# Fitting a nanobody to a HupH C-terminal domain

This site poses a problem of mixed chemistry. Its strands expose aromatic and aliphatic side chains, while neighboring loops and helices carry charges. A binder must cover the greasy parts without stripping water from polar groups that it cannot pair.

The target is a bacterial HupH hydrogenase expression protein C-terminal domain-containing protein, possibly just one domain of it. All structures and outcomes here are a model's predictions, untested by experiment.

Target: MLMNAIPILKEILQALKDLYEKGEEHVIYINKLPITPEDRELLLDVLGEGQVKITYSSKTQPAEWKETGIFGVWIGIIKNRDDKPVLETIEITYFPKLASAQKEDVQESIKYLEEKISEIETKLKEEEKNV

Starting nanobody: QVQLQESGGGLVQPGGSLRLSCSASGSIRIIDLMGWYRQALGKQRELVANITSNGKPYYIDSVKGRFTISRDNAKNMVYLQMNSLKPEDTAVYFCNALDRGRRGGYLFADYWGQGTQVTVSS

Folding the sequences together gives this model.
Amino acid sequence: MLMNAIPILKEILQALKDLYEKGEEHVIYINKLPITPEDRELLLDVLGEGQVKITYSSKTQPAEWKETGIFGVWIGIIKNRDDKPVLETIEITYFPKLASAQKEDVQESIKYLEEKISEIETKLKEEEKNV
Amino acid sequence: QVQLQESGGGLVQPGGSLRLSCSASGSIRIIDLMGWYRQALGKQRELVANITSNGKPYYIDSVKGRFTISRDNAKNMVYLQMNSLKPEDTAVYFCNALDRGRRGGYLFADYWGQGTQVTVSS
């Protein structure tokens, strides 16, 4: 009955060792695995619940990452605009990468903020001329 | 936008072999997972095999030992070697790719090919 949960738990264990020893991260796409609902339930039951939850607010792809009871192991769920789960992950990492800002995102924000500051400075100079 | 193109389907006798290929092209950020699904007439589409970017394969039980999935990350190609084919393997086989995004864009996108027919019949 519970045929495939143990191989996945062994994969998680090896990924935890690789994270600790080499800094290597790993993602398991659990809804893309050939497992039964019973296997999935056992797997999640063994992983348990931790203390940190990250919520991603989006109209098109709402998502969350929940820490499990095993440090370095996170459950991620990405949903569609109908709030239905479409991707479920087990992420072996210190922090889920898609939950954090990335270099490209920061670079885009720098350009945006520079533009907004320039717009404000131009508006203030125009107001000084008119006063 | 990612486009997937399958090839290698056909008609084969029981016990025969086929090799499916799928190429991914277009605006690719990261293809983390590639795989094969199949849909027999009157049935729902089912997973056959997946393979991660680091080469970790996953198979459904009915194809273990007979099918081998592999990928070429440099060419964004995935392959399915199908040996010891049975009439129950008859289906349209679809290539699938998961393209991982970033917070400033999209979180992920799931792409599908048009499918290639595999028919196992005497």
């Amino acid at each position: 009955m519970l045929m495939n949960a143990i191989p996945i738990l062994k994969e998680i264990l090896q990924a935890l060792k690789d994270l600790y020893e080499k800094g290597e991260e790993h993602v398991i796409y659990i809804n893309k695995l050939p497992i039964t609902p019973e296997d999935r339930e056992l797997l999640l039951d063994v992983l348990g619940e931790g203390q940190v939850k990250i919520t991603y607010s989006s109209k098109t792809q709402p998502a969350e990452w929940k820490e499990t009871g095993i440090f370095g192991v996170w459950i991620g769920i990405i949903k569609n605009r109908d709030d239905k789960p479409v991707l479920e992950t087990i992420e072996i990492t210190y922090f889920p990468k898609l939950a954090s800002a990335q270099k490209e995102d920061v670079q885009e924000s720098i350009k945006y903020l520079e533009e907004k500051i320039s717009e404000i400075e131009t508006k203030l100079k125009e107001e000084e001329k008119n006063v | 936008q990612v486009q997937l193109q399958e090839s290698g389907g056909g008609l084969v006798q029981p016990g025969g072999s086929l090799r499916l290929s799928c190429s991914a092209s277009g605006s690719i950020r990261i293809i983390d997972l590639m795989g094969w699904y199949r849909q027999a007439l009157g049935k729902q589409r089912e997973l056959v095999a997946n393979i991660t970017s680091n080469g970790k394969p996953y198979y459904i039980d009915s194809v273990k030992g007979r099918f081998t999935i592999s990928r070429d990350n440099a060419k964004n190609m995935v392959y399915l070697q199908m040996n010891s084919l049975k009439p129950e393997d008859t289906a349209v086989y679809f290539c699938n790719a998961l393209d991982r995004g970033r917070r400033g864009g999209y979180l992920f996108a799931d792409y599908w090919g048009q499918g290639t027919q595999v028919t196992v019949s005497s």

Numbering is sequential along each chain, with no antibody scheme. Mutations are always in the binder, and each variant is built on the running best and compared with it.

## 1. Y58→F/G101→N/Y106→F

Binder Y58, in CDR2, hydrogen-bonds to target E11 and rests on target L33. In CDR3, G101 grazes target L98 and Q102, and Y106 grazes target Q61. The variant performs about the same in silico, so the starting design remains the running best. F58 lies against target L33 and P34, while N101 and F106 stay peripheral. The tyrosine hydroxyl appears dispensable.

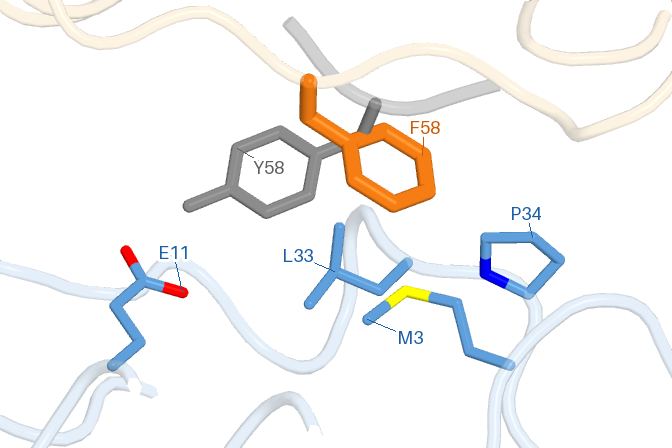
Y58→F near target E11, L33 and P34, with the old side chain gray, the new one orange and target residues blue. In every panel, a dashed line is a polar contact in that particular model; the text counts only contacts that most of the models share.

## 2. N54→T/R102→G/F108→L

Binder N54 brushes target H26, R102 forms salt bridges with target D105 and E108, and F108 sits on target I78, V86 and L87. This variant is far less likely to bind, by the model, and is dropped. No reliable pose emerges. Removing charge pairing and shrinking a hydrophobic side chain could each be costly.

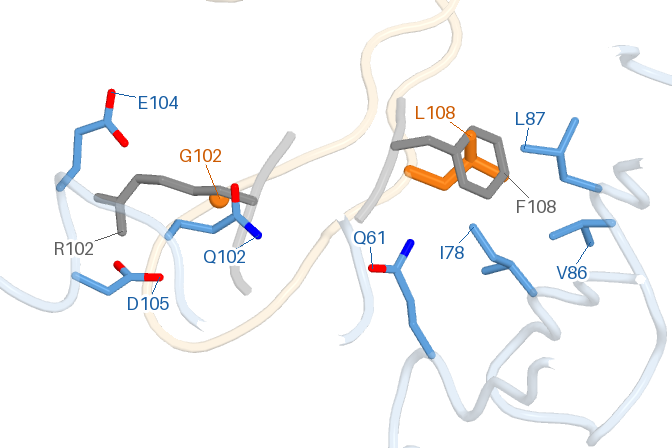
F108→L and R102→G with target I78, V86, L87 and D105.

## 3. L33→V/L98→Q/R103→H

Binder L33 touches target Y29 and K32, binder L98 touches target Y29 and L87, and R103 lies along target L98, A99 and S100. The mutations are predicted to destabilize the complex greatly and are discarded. The model cannot place the binder with confidence. A shorter side chain and a polar amide may both cover target Y29 poorly.

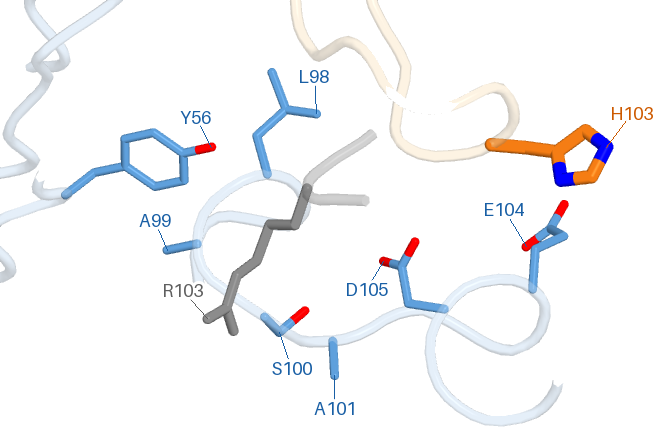
R103→H near target L98, A99 and S100, with the variant laid onto the earlier design's pose.

## 4. N50→R/G104→D

Binder N50 hydrogen-bonds to the backbone of target K32, and G104 uses its own backbone to bond to target D105. The pair underperforms badly in silico and is rejected. With no trustworthy pose, we can only infer a cause: each mutation puts a charge near a like charge.

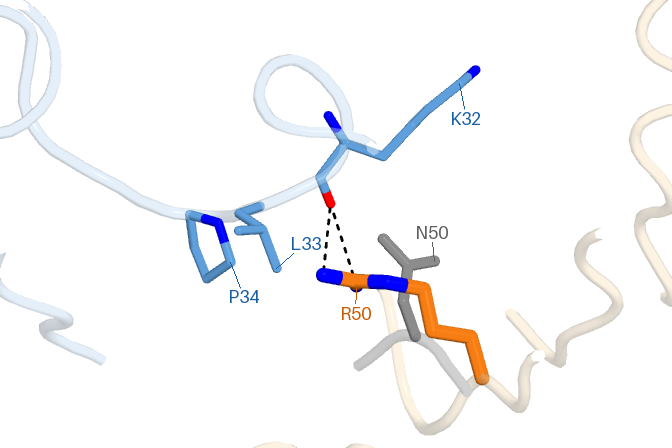
N50→R beside target K32, L33 and P34.

## 5. L98→I/Y106→L

Binder L98 spans target Y29 and L87, while Y106 only skims target Q61. Predicted stability hardly changes, and the running best stands. I98 meets target Y29 and K32, and L106 settles against target Q61. Both positions seem to accept these aliphatic side chains. The hydrogen bond from binder N50 disappears without evident cost.

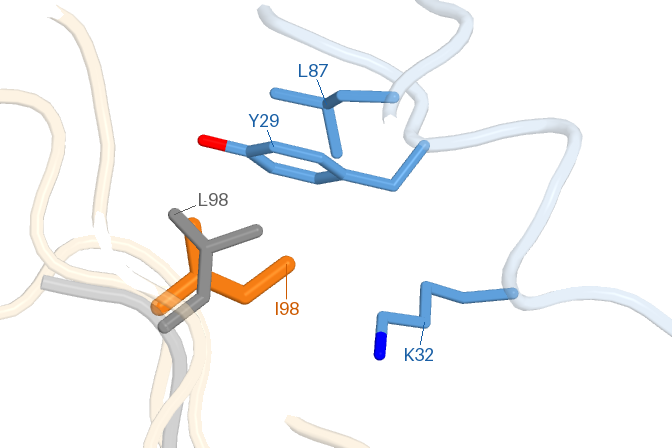
L98→I among target Y29, K32 and L87.

## 6. N50→V/D110→R

Binder N50 bonds to the backbone of target K32, whose side chain pairs with binder D110. By the model, the variant is less likely to bind, and it is set aside. Its pose is uncertain. Replacing an acid with arginine plausibly turns attraction to that lysine into repulsion, though V50 may contribute.

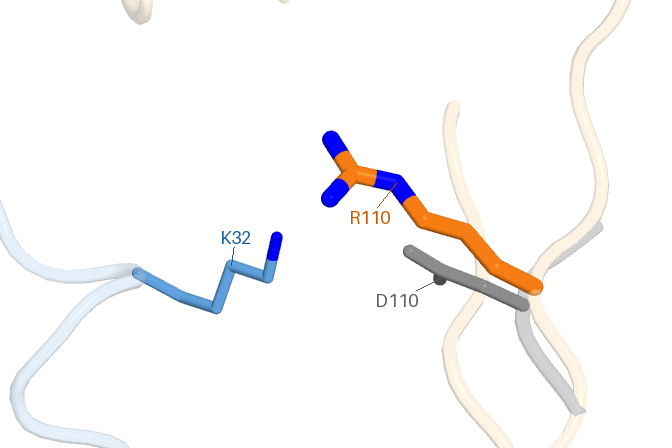
D110→R beside target K32.

## 7. N54→R/R100→V/Y106→L

Binder N54 and Y106 lightly touch target H26 and Q61, respectively, and R100 leans on target L98. The variant outperforms in silico and becomes the running best. R54 forms a salt bridge with target E24 and hydrogen-bonds to target H26 and the E25 backbone. V100 retains the contact with target L98, and L106 rests on target Q61. Arginine's reach into an acidic loop is an attractive explanation, but no variant isolates it.

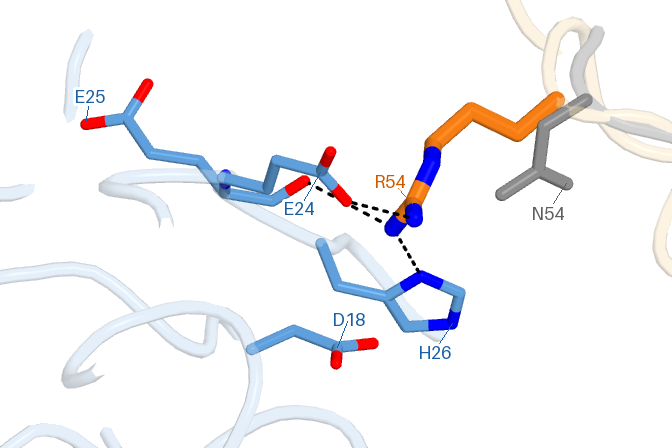
N54→R with target E24, E25 and H26.

## 8. K56→R/R103→N/F108→W

Binder K56 lies against target E11, R103 contacts target Y56 and L98 through S100, and F108 covers target I78, V86 and L87. A large destabilization is predicted, so none of these mutations is kept. R56 gains a salt bridge with target E11, and W108 preserves the old contacts. However, N103 makes only glancing contact, and binder R102 loses its salt bridges. Disruption of CDR3 may outweigh the new ion pair.

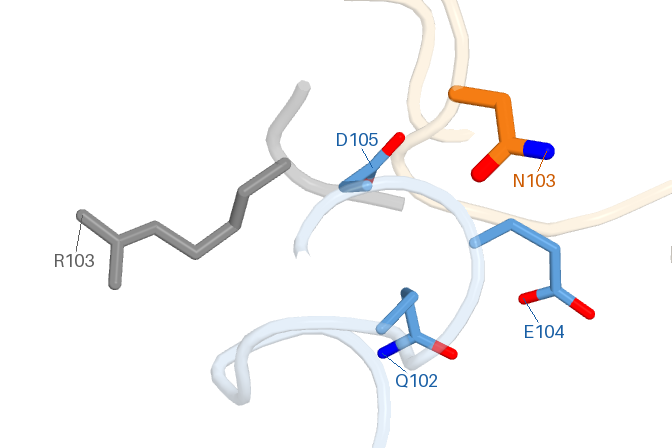
R103→N near target Q102, E104 and D105, with the old binder laid onto the new pose.

## 9. D32→N/K56→Y/R103→V

Binder D32 hydrogen-bonds to target Y29, K56 touches target E11, and R103 still runs along target L98 through S100. Together the mutations are predicted to stabilize the complex, and all carry forward. The pose shifts: binder Y56 lies on target H26, V103 meets target Q102 and E104, and N32 just brushes target Y29. Arginine is evidently not required at binder position 103. The gain may reflect better packing in the new pose, which no single mutation can claim.

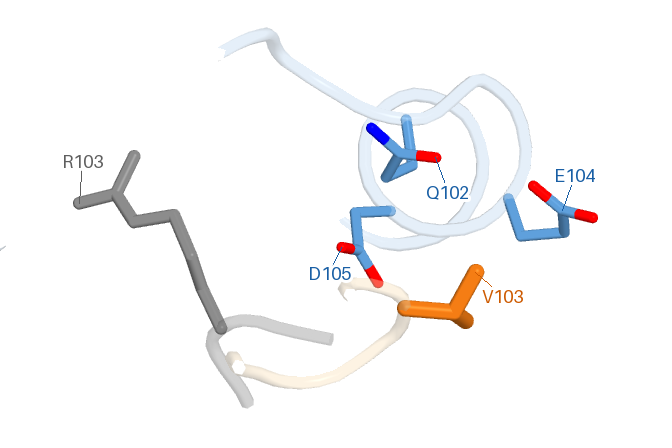
R103→V with target Q102, E104 and D105, the old binder laid onto the new pose.

## 10. I31→L/Y58→N

Binder I31 has no persistent target contact, and Y58 covers target L33 and P34. The variant is about as likely to bind, by the model, leaving the running best unchanged. L31 stays out of contact, and N58 touches only target L33. Framework L47 picks up target P34, perhaps compensating. The salt bridge from binder D110 is lost with no apparent penalty.

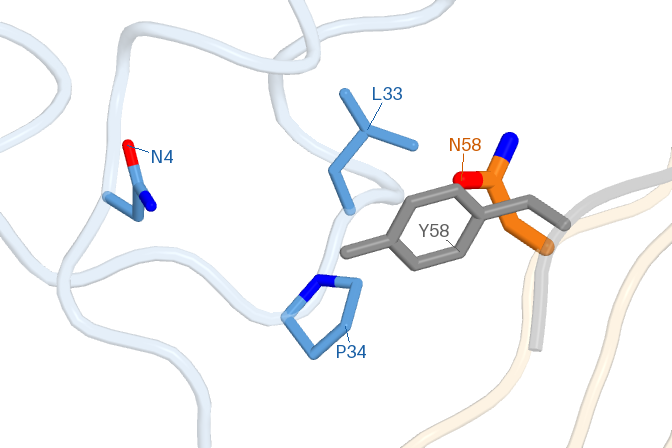
Y58→N beside target N4, L33 and P34.

## 11. Y56→R/L106→R

Binder Y56 rests on target H26. In the shifted pose, L106 nestles among target Y56, Q61, I78 and L98. The double mutant underperforms in silico and is not retained. R56 pairs with target E11, but R106 merely grazes target Q61. A charged group probably suits that largely hydrophobic patch poorly, and the ring contact with target H26 is gone too.

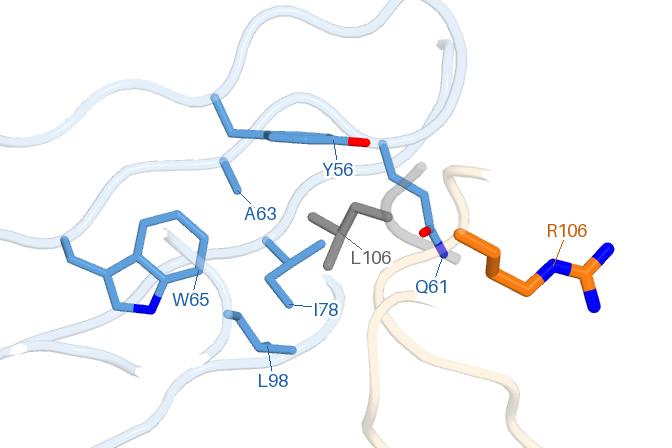
L106→R with target Y56, Q61, I78 and L98.

## 12. Y58→M/L98→W/R102→F

Binder Y58 contacts target L33 and P34, and binder L98 contacts target K32 and L87. R102 touches target Y56, L98 and Q102 and pairs with target D105. By the model, binding becomes much less likely, and the variant is abandoned. No dependable pose remains. Tryptophan may be too bulky, and phenylalanine cannot reproduce arginine's polar bonds.

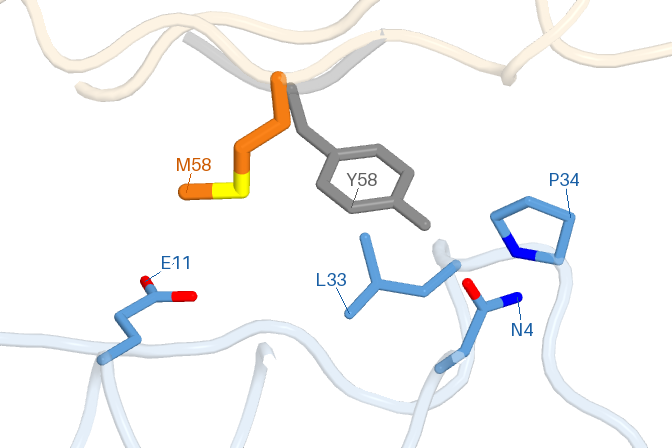
Y58→M near target L33 and P34, with the variant laid onto the earlier design's pose.

## 13. Y58→N/V103→S/L106→K

Binder Y58 lies on target L33 and P34, V103 on target Q102 and E104, and L106 in the patch around target Y56 and I78. This combination is predicted to destabilize the complex severely and goes no further. N58 keeps target L33, S103 loses steady contact, and K106 scarcely reaches target Q61. Since variant 10 tolerated N58, lost CDR3 packing is the likelier cause.

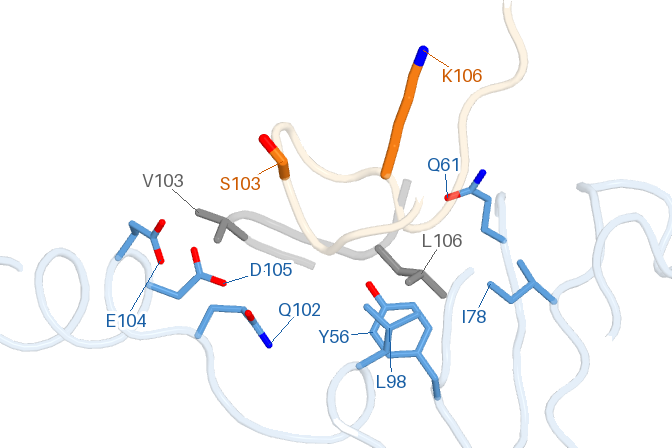
L106→K and V103→S with target Y56, I78, Q102 and E104.

## 14. T52→D/A109→G

Binder T52 touches target Y29, and A109 makes no lasting contact. The variant is more likely to bind, by the model, and takes over as the running best. D52 only skirts target H26, V27 and Y29, G109 remains out of contact, and binder N96 gains a hydrogen bond to target K32. These contacts explain little, although glycine might let CDR3 settle differently.

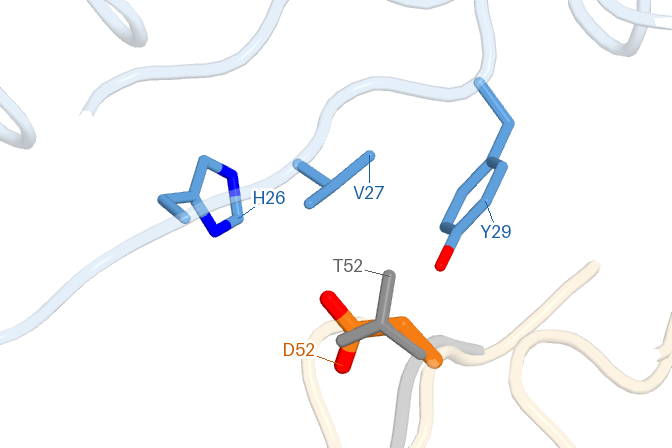
T52→D near target H26, V27 and Y29.

## 15. I30→T/L98→I/G101→H

Binder I30 has no steady partner, binder L98 touches target Y29, K32 and L87, and G101 grazes target L98. In silico the result is essentially a tie, so the running best holds. I98 retains only target K32, while T30 and H101 add no real contact. As in variant 5, isoleucine seems an adequate substitute.

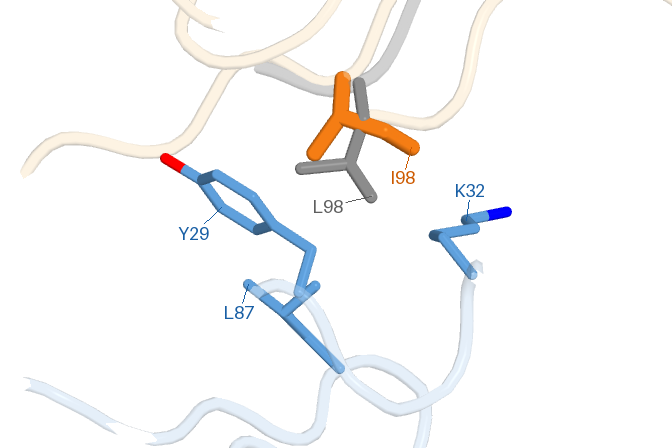
L98→I with target Y29, K32 and L87.

## 16. L33→V/D52→G/G104→D

Binder L33 sits against target Y29 and K32, D52 lightly touches target H26, V27 and Y29, and the G104 backbone bonds to target D105. The variant underperforms by a wide margin in silico and is discarded. The model finds no convincing pose. V33 and D104 each appeared in an earlier steep decline, making both suspects, though neither is tested alone.

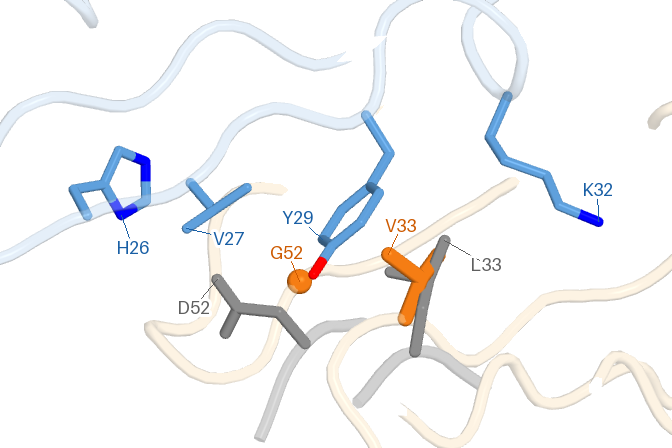
L33→V and D52→G near target H26, V27, Y29 and K32.

## 17. L33→I/D52→N/L107→F

Binder L33 bridges target Y29 and K32, D52 lies loosely near target H26, and L107 now only brushes target Q61. The predicted complex is strongly destabilized, and the running best stays. I33 keeps target Y29 but loses K32, N52 hydrogen-bonds to target H26, and F107 remains marginal. Like valine, isoleucine branches close to the backbone and may fit binder position 33 poorly.

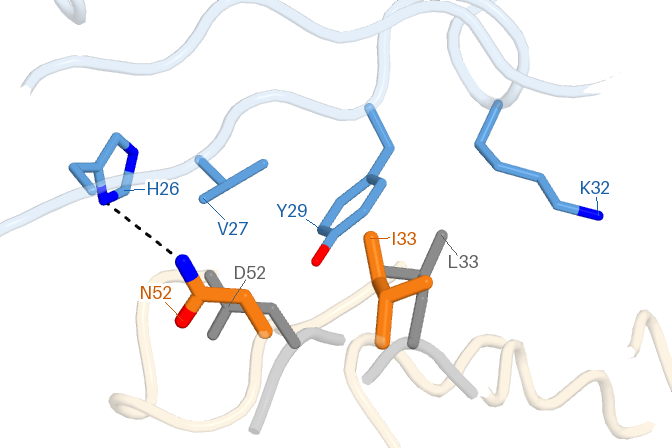
L33→I and D52→N with target H26, Y29 and K32.

## 18. Y58→N/D110→E

Binder Y58 covers target L33 and P34, and D110 pairs with target K32. This variant is far less likely to bind, by the model, and is rejected. N58 again keeps only target L33. E110 preserves the salt bridge, but binder N96 loses its bond to target K32, and V100 and V103 lose some packing. The longer acid may disturb CDR3, although N58 could also matter in this background.

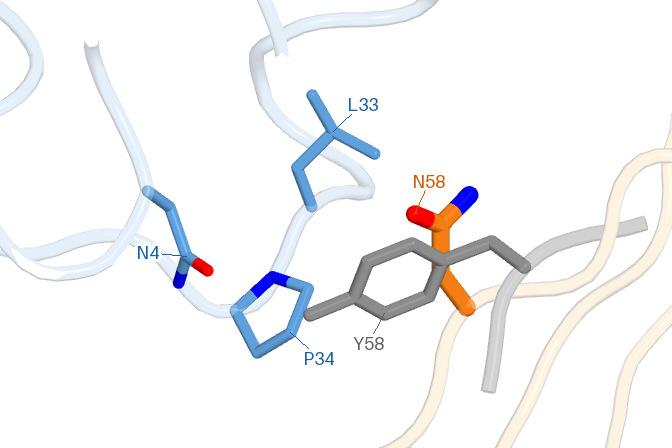
Y58→N near target N4, L33 and P34.

## What the predictions favor

The overall best is variant 14, carrying D32→N/T52→D/N54→R/K56→Y/R100→V/R103→V/Y106→L/A109→G. It far outperforms the starting design in silico, with moderate confidence in its predicted interface.

Final nanobody: QVQLQESGGGLVQPGGSLRLSCSASGSIRIINLMGWYRQALGKQRELVANIDSRGYPYYIDSVKGRFTISRDNAKNMVYLQMNSLKPEDTAVYFCNALDVGRVGGLLFGDYWGQGTQVTVSS

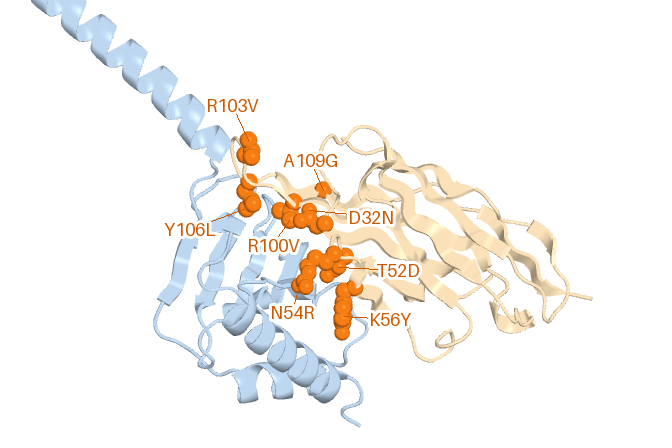
The whole final complex, with the target pale blue, the binder pale orange and side chains that differ from the start as orange spheres.

Because mutations come in groups, these preferences are inferences. The predictions favor a hydrophobic center: binder L33 and L98 against target Y29 and K32, V100 on target L87 and L98, L106 on target Y56 and I78, and F108 on target V86 and L87. Isoleucine is tolerated at binder position 98, and binder position 58 accepts some variation.

Around that center, they favor binder R54 at target E24, binder Y56 on target H26, and binder N96 and D110 at target K32. In CDR3, R102 bonds to the target backbone, V103 lies against target Q102 and E104, and G104 offers its backbone to target D105. Binder D52 and G109 belong to the best design for unclear reasons.

The binder changes to avoid are positive charge at 106, an acid at 104, valine or isoleucine at 33, glutamine or tryptophan at 98, and replacement of R102, F108 or D110. An added salt bridge is no guarantee of better predicted binding, especially when packing is lost along with it.